# Substitutions in a minibinder against a STAS/SEC14 domain-containing protein

The target was a STAS/SEC14 domain-containing protein from Bacteroidota, possibly represented here by a single domain. Its binding site was a largely hydrophobic surface of helices, strands and loops, with a few charged side chains.

Target sequence: MIHQIDTTDNIVAFRALAEVTKDDFLTAVVPAVEHLVKQTNEINFLLVLDTDIKNFTAGAWLQDALLGLKHLGKWNRAAIVTDSEDIISFTNGFSYVVPGEFHGFKKEAFNKALNWVEGNINLPAN

Starting binder, 66 residues with three helices: KKKKKLSKKEKKELLKAAAIKVGGPLAPLLVKYVEDNEDDDEDDEKIDAIADLFQDAIDDYIDDLN

In silico complex, binder last:
Amino acid sequence: MIHQIDTTDNIVAFRALAEVTKDDFLTAVVPAVEHLVKQTNEINFLLVLDTDIKNFTAGAWLQDALLGLKHLGKWNRAAIVTDSEDIISFTNGFSYVVPGEFHGFKKEAFNKALNWVEGNINLPAN
Amino acid sequence: KKKKKLSKKEKKELLKAAAIKVGGPLAPLLVKYVEDNEDDDEDDEKIDAIADLFQDAIDDYIDDLN
Repeated sequence: MIHQIDTTDNIVAFRALAEVTKDDFLTAVVPAVEHLVKQTNEINFLLVLDTDIKNFTAGAWLQDALLGLKHLGKWNRAAIVTDSEDIISFTNGFSYVVPGEFHGFKKEAFNKALNWVEGNINLPAN
Repeated sequence: KKKKKLSKKEKKELLKAAAIKVGGPLAPLLVKYVEDNEDDDEDDEKIDAIADLFQDAIDDYIDDLN
């Protein structure tokens, strides 16, 4: 399940729990991103990962990729909030090979992640 | 229209390449998931299903261009 987190209007933020499905993306994520694009023409995105990535269905992965393709060039900052050191490392490393900025944060650093995707702070280079 | 046969290795490479080129905000998680499965084949069936869905979506996109 995906629940939207209440935030400022210049970002979208979500929490993923238990099983994450195609319908979770279509009902929560896709409409919120579409609205954000209409408002700001730029996507700042945060996900709190409160489930194992093994709990994402194949349809969920497809919908994530289709969302990326639909808004190609509009992705600005994407934060993954998790206590998994491996996921944080992969997210940070991903920023070196794609356009946009990807960064992982520990759950205790949730407010830092929020401030970063909101554009209120910058992270140190390298 | 024609079905394409991909080996398990080719399916995993397709998913990692797709994540890098077009992936959504969770693309790094997909790469991590695929790479975890390279050392442990516990979720081979789900990796196959993801790859089949991506391949079908790519084939549909190509058909719409033609």

All structures and effects on binding described here came from computational prediction, not from laboratory measurement. Each variant was made from and compared with the baseline, the best design at that point.

## Valine 22 to isoleucine

Binder Val22, in the first helix, rested against target Leu69, and their backbones shared a hydrogen bond. Carrying isoleucine here, the binder was predicted to attach with about equal firmness. Ile22 kept the packing without the hydrogen bond, suggesting that this bond contributed little. Valine was retained.

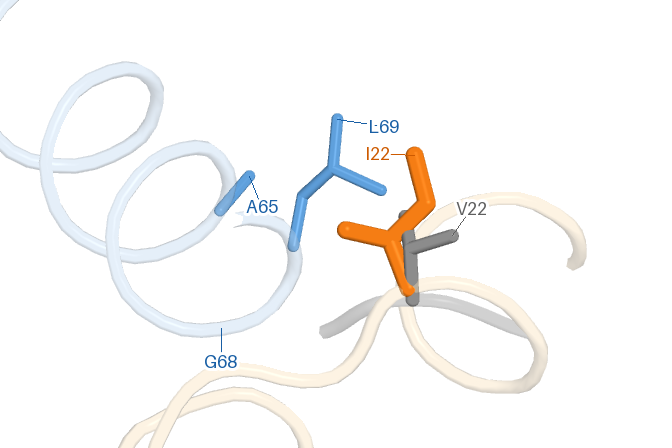
Binder valine 22 (gray, old) to isoleucine (orange, new), with target Ala65, Gly68 and Leu69 (blue). Throughout, dashed lines are the polar contacts of just the one model drawn; the description keeps to bonds found in a majority of the models.

## Lysine 21 to alanine

Binder Lys21, also in the first helix, only grazed target Leu72. In the prediction, the alanine variant looked like neither a better nor a worse binder than the baseline. Ala21 made similarly marginal contact, so the long charged side chain was probably dispensable. The baseline stood.

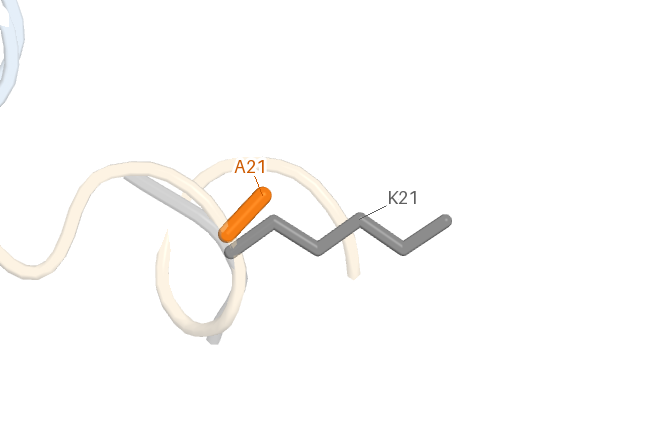
Binder lysine 21 to alanine, with no target residue close enough to draw.

## Lysine 3 to arginine

Binder Lys3, in the N-terminal loop, had no persistent contact with the target. Substituting arginine made essentially no difference to predicted complex formation. Arg3 preserved the positive charge and likewise stayed off the interface, and it was not adopted.

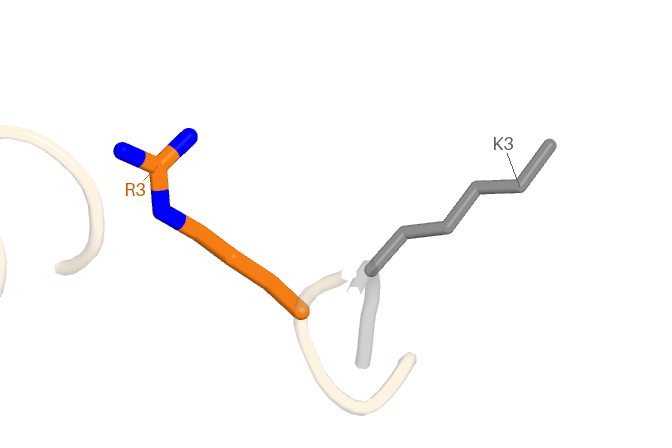
Binder lysine 3 to arginine, with no target residue in drawing range.

## Leucine 26 to lysine

Binder Leu26, in the loop before the second helix, nestled against target Phe25, Leu47, Phe56 and Asp64, and its backbone hydrogen-bonded to that aspartate. The complex with the lysine variant was predicted to be far less tight than the baseline complex. No reliable binding arrangement emerged, so new contacts could not be assigned. The mostly hydrophobic pocket probably suited leucine's shape and nonpolar surface, whereas burying a charge is costly. Leucine was kept.

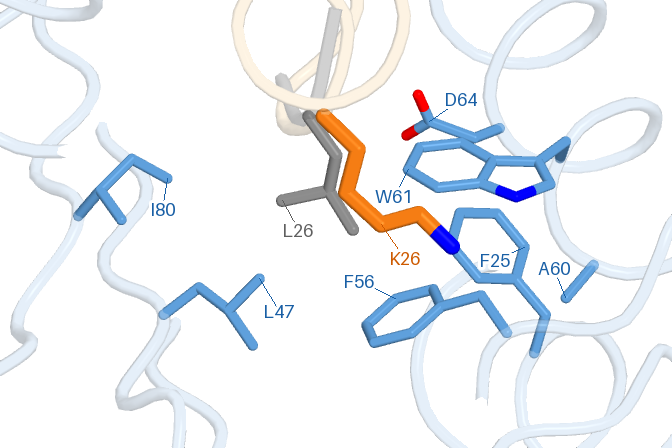
Binder leucine 26 to lysine, with target residues including Phe25, Leu47, Phe56 and Asp64.

## Leucine 26 to tyrosine

Binder Leu26, in the same pocket beside target Phe25, Leu47 and Phe56, was next replaced by tyrosine. Once this substitution was made, the binder was expected to grip the target far more loosely than the baseline did. Its placement was again uncertain. A rigid ring with a polar tip plausibly matched the pocket in neither shape nor chemistry, and the variant was discarded.

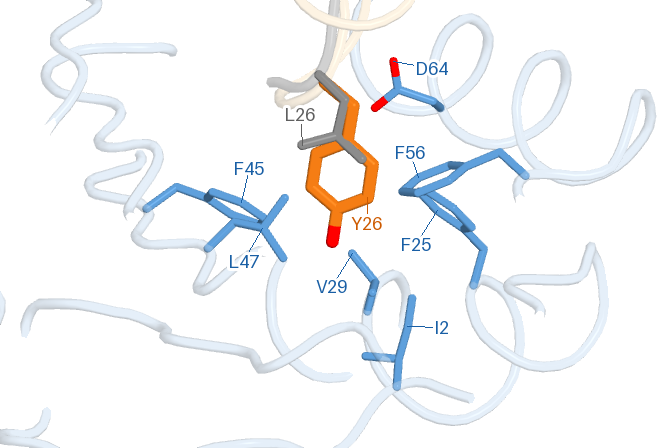
Binder leucine 26 to tyrosine, with target residues including Phe25, Phe45, Leu47 and Phe56.

## Alanine 27 to leucine

Binder Ala27, at the start of the second helix, touched target Phe94 and made a backbone hydrogen bond to target Asp64. It was changed to leucine, and what followed for predicted binding was severe impairment. The binder could not be positioned with confidence. The larger side chain may have lacked room where the backbone approached the target so closely. Alanine stayed.

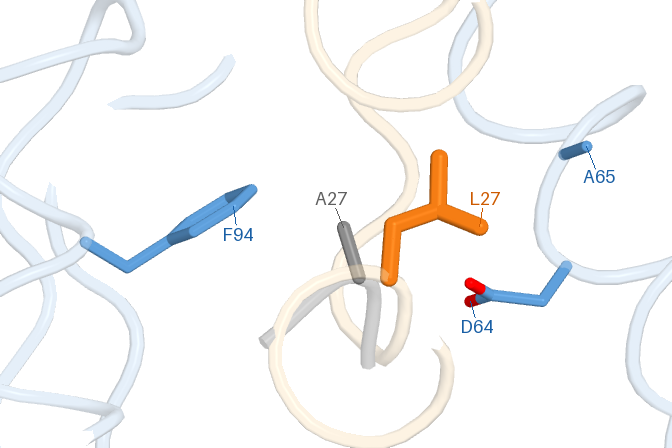
Binder alanine 27 to leucine, with target Asp64, Ala65 and Phe94.

## Isoleucine 20 to valine

Binder Ile20, in the first helix, lay against target Phe94. With valine in its place, the binder was predicted to attach about as firmly as before. Val20 still reached that ring, so the smaller branched side chain apparently sufficed. The baseline was unchanged.

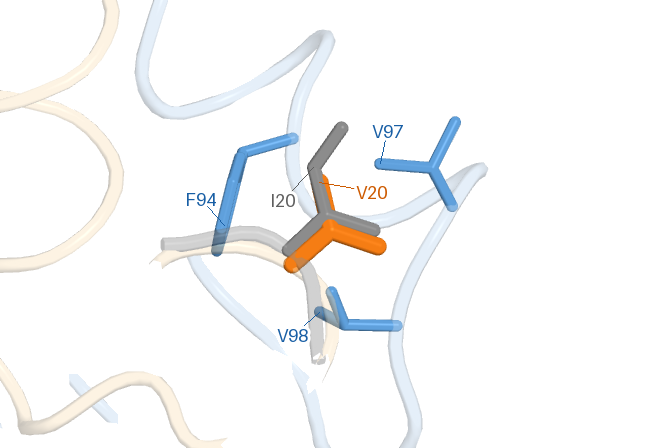
Binder isoleucine 20 to valine, with target Phe94, Val97 and Val98.

## Leucine 14 to tyrosine

Binder Leu14, in the first helix, made no lasting contact with the target. As modelled, the tyrosine variant looked like a better binder than the baseline. Tyr14 did not engage the target either, but binder Pro25 gained contact with target Leu67, and binder Ile58 with target Leu69. Tyrosine may have adjusted how the binder's helices sat together, although the contacts did not establish a mechanism. This variant became the baseline.

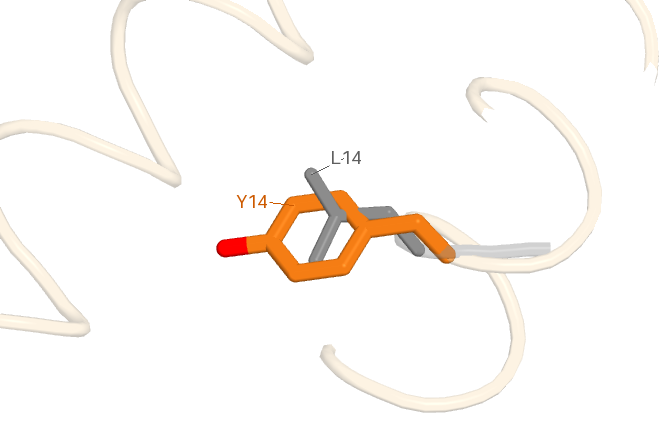
Binder leucine 14 to tyrosine, with no target residue near enough to show.

## Alanine 17 to isoleucine

Binder Ala17, a turn further along the first helix, had no stable partner on the target. Replacing it with isoleucine had no appreciable consequence for computed complex formation. Ile17 found no partner either, so its added hydrophobic surface apparently went unused at the interface. It was not carried forward.

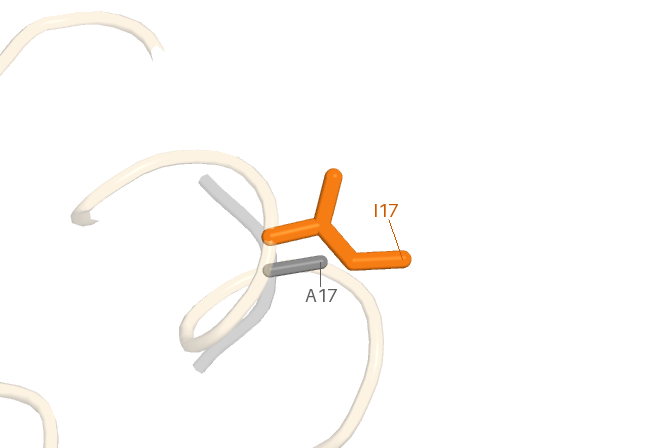
Binder alanine 17 to isoleucine, with no target residue in drawing range.

## Aspartate 43 to tyrosine

Binder Asp43, in the third helix, only brushed target Lys54. The complex with the tyrosine variant was predicted to hold together more tightly than the baseline complex. Tyr43 had no sustained target contact, but binder Asp40 now lay against target Lys54, and binder Val31 against target Phe94. Removing a charge from this very acidic stretch may have eased repulsion within the binder, though no direct contact explained the gain. Tyr43 joined Tyr14 in the baseline.

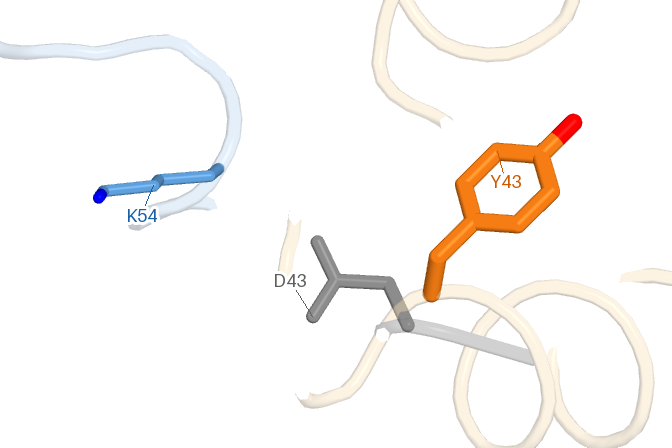
Binder aspartate 43 to tyrosine, with target Lys54.

## Glutamate 13 to lysine

Binder Glu13, in the first helix, lay outside the interface. Once lysine was introduced, the binder was expected to grip about as tightly as the baseline did. Lys13 also remained uninvolved. Elsewhere, binder Lys46 gained packing against target Thr57 and Ala58, while binder Leu29 lost target Ile80 and binder Asp40 lost target Lys54. These shifts may have been minor or offsetting, and glutamate was retained.

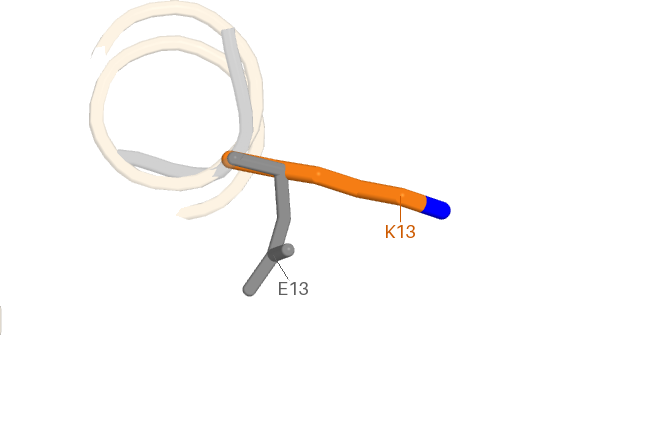
Binder glutamate 13 to lysine, with no target residue close enough to draw.

## Lysine 3 to arginine, revisited

Binder Lys3, still without a regular target contact, was again replaced by arginine, now with both tyrosine substitutions present. No net effect on predicted binding followed. As before, Arg3 formed no lasting interaction with the target, and lysine stayed.

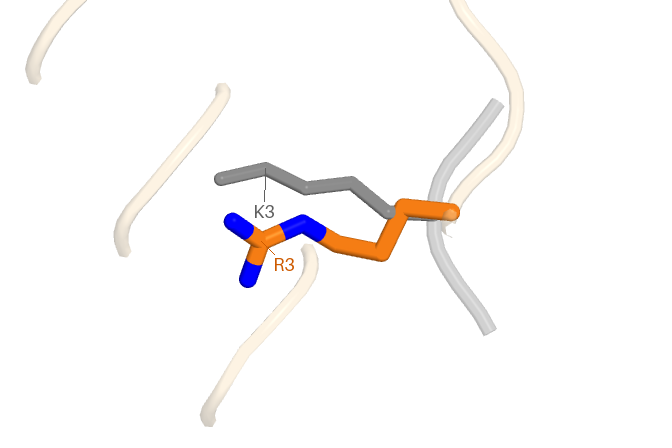
Binder lysine 3 to arginine, with no target residue near enough to show.

## Aspartate 40 to asparagine

Binder Asp40, in the loop before the third helix, rested against target Lys54. Carrying asparagine instead, the binder was predicted to attach less firmly. Asn40 had no consistent target contact, and binder Val31 lost its contact with target Phe94. Neutralizing the side chain plausibly weakened attraction to the lysine. However, the Lys13 variant had lost the same packing on target Lys54 without penalty, so that contact alone was an incomplete explanation. Aspartate was kept.

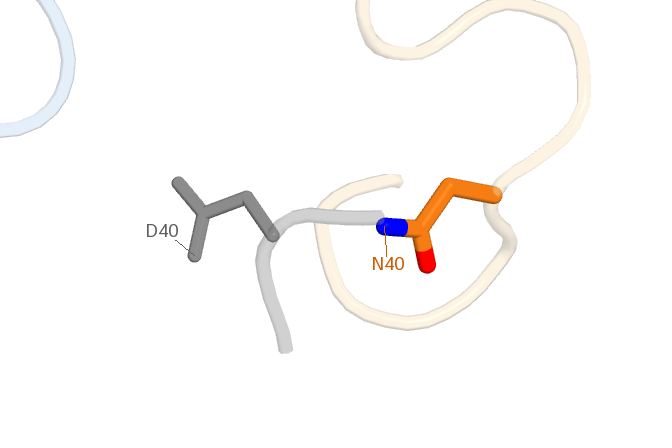
Binder aspartate 40 to asparagine, with the old binder superposed on the new pose and no target residue close enough to draw.

## Proline 25 to tyrosine

Binder Pro25, in the loop between the first two helices, contacted target Phe45, Asp64, Leu67 and Trp75. In the prediction, the tyrosine variant looked like a far worse binder than the baseline. Tyr25 reached target Ile43, Phe45, Leu67, Gly68 and Trp75, and its backbone hydrogen-bonded to target Asp64. Binder Leu26 also gained contact with target Trp61.

However, binder Ala27 lost its backbone hydrogen bond to target Asp64, and binder Asp40 and Leu53 parted from target Lys54 and Leu62, respectively. Compact, rigid proline probably maintained a loop shape whose loss the new contacts could not offset. It was retained.

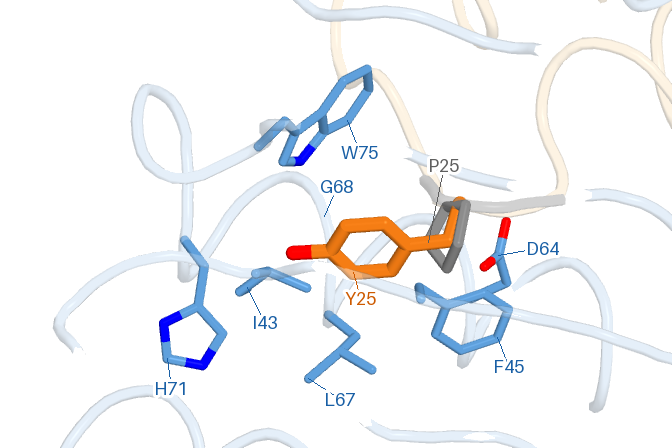
Binder proline 25 to tyrosine, with target residues including Ile43, Phe45, Asp64, Leu67 and Trp75.

## Leucine 26 to histidine

Binder Leu26 still sat among target Phe25, Leu47, Phe56 and Asp64, with its backbone bonded to the aspartate. The consequence of histidine for predicted complex formation was a large loss. His26 touched target Phe25, Phe45, Leu47 and Asp64 and hydrogen-bonded to the aspartate, but no longer reached target Phe56. Binder Asn37 gained contact with target Lys54, while binder Ala27 lost its bond to target Asp64, and binder Pro25 and Glu35 separated from target Leu67 and Phe90, respectively.

Together with the lysine and tyrosine results, this suggested a pocket suited to a nonpolar, leucine-shaped side chain. The baseline stood.

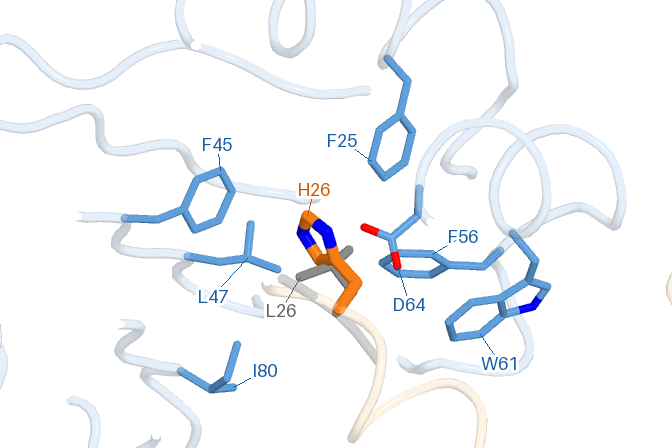
Binder leucine 26 to histidine, with target residues including Phe25, Phe45, Leu47, Phe56 and Asp64.

## Leucine 53 to methionine

Binder Leu53, in the third helix, leaned on target Ala58 and Leu62. The complex with the methionine variant was computed to be about as tight as the baseline complex. Met53 kept both contacts and added target Gly59, suggesting that either hydrophobic side chain could cover this patch. Leucine was retained.

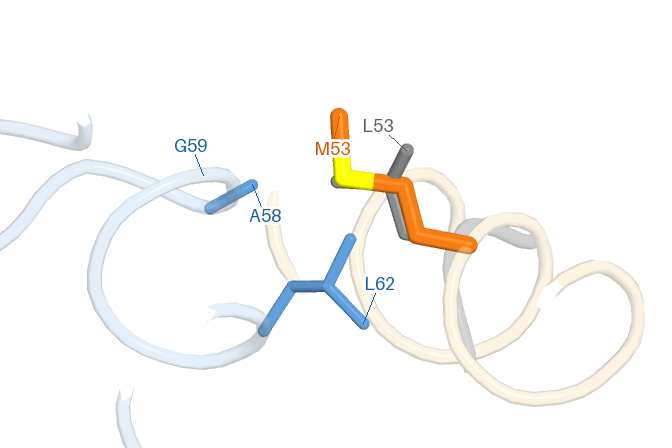
Binder leucine 53 to methionine, with target Ala58, Gly59 and Leu62.

## Leucine 14 to tyrosine with aspartate 43 to tyrosine

The best design overall carried these two substitutions. It was predicted to bind far better than the starting design, with a confidently modelled interface.

Final binder sequence: KKKKKLSKKEKKEYLKAAAIKVGGPLAPLLVKYVEDNEDDDEYDEKIDAIADLFQDAIDDYIDDLN

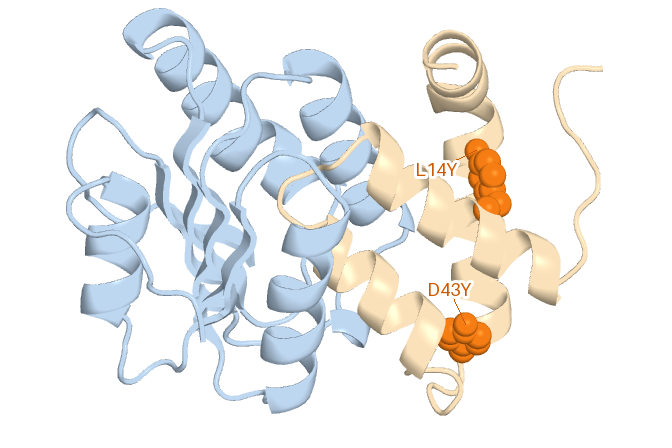
The whole final complex, with the target pale blue, the binder pale orange and binder Tyr14 and Tyr43 as orange spheres.

## What the predictions favored

The predictions favored a closely fitted turn in the binder: rigid Pro25 against target Phe45 and Trp75, aliphatic Leu26 among target Phe25, Leu47 and Phe56, and small Ala27, with the last two offering backbone hydrogen bonds to target Asp64.

Hydrophobic packing surrounded this turn. Binder Pro28 and Val31 met target Phe94, and binder Leu29, Leu30, Ile50 and Phe54 met target Trp61, although these positions were not varied. Binder positions 20, 22 and 53 accepted similar nonpolar side chains without benefit. Near target Lys54, acidic aspartate was preferred to asparagine at binder position 40. Tyrosine was favored at binder positions 14 and 43, apparently through indirect effects, whereas the other substitutions away from the interface were neutral.

Above all, the predictions argued against bulky replacements at binder positions 25 and 27, and against charged or polar aromatic side chains at position 26, even where these offered new contacts.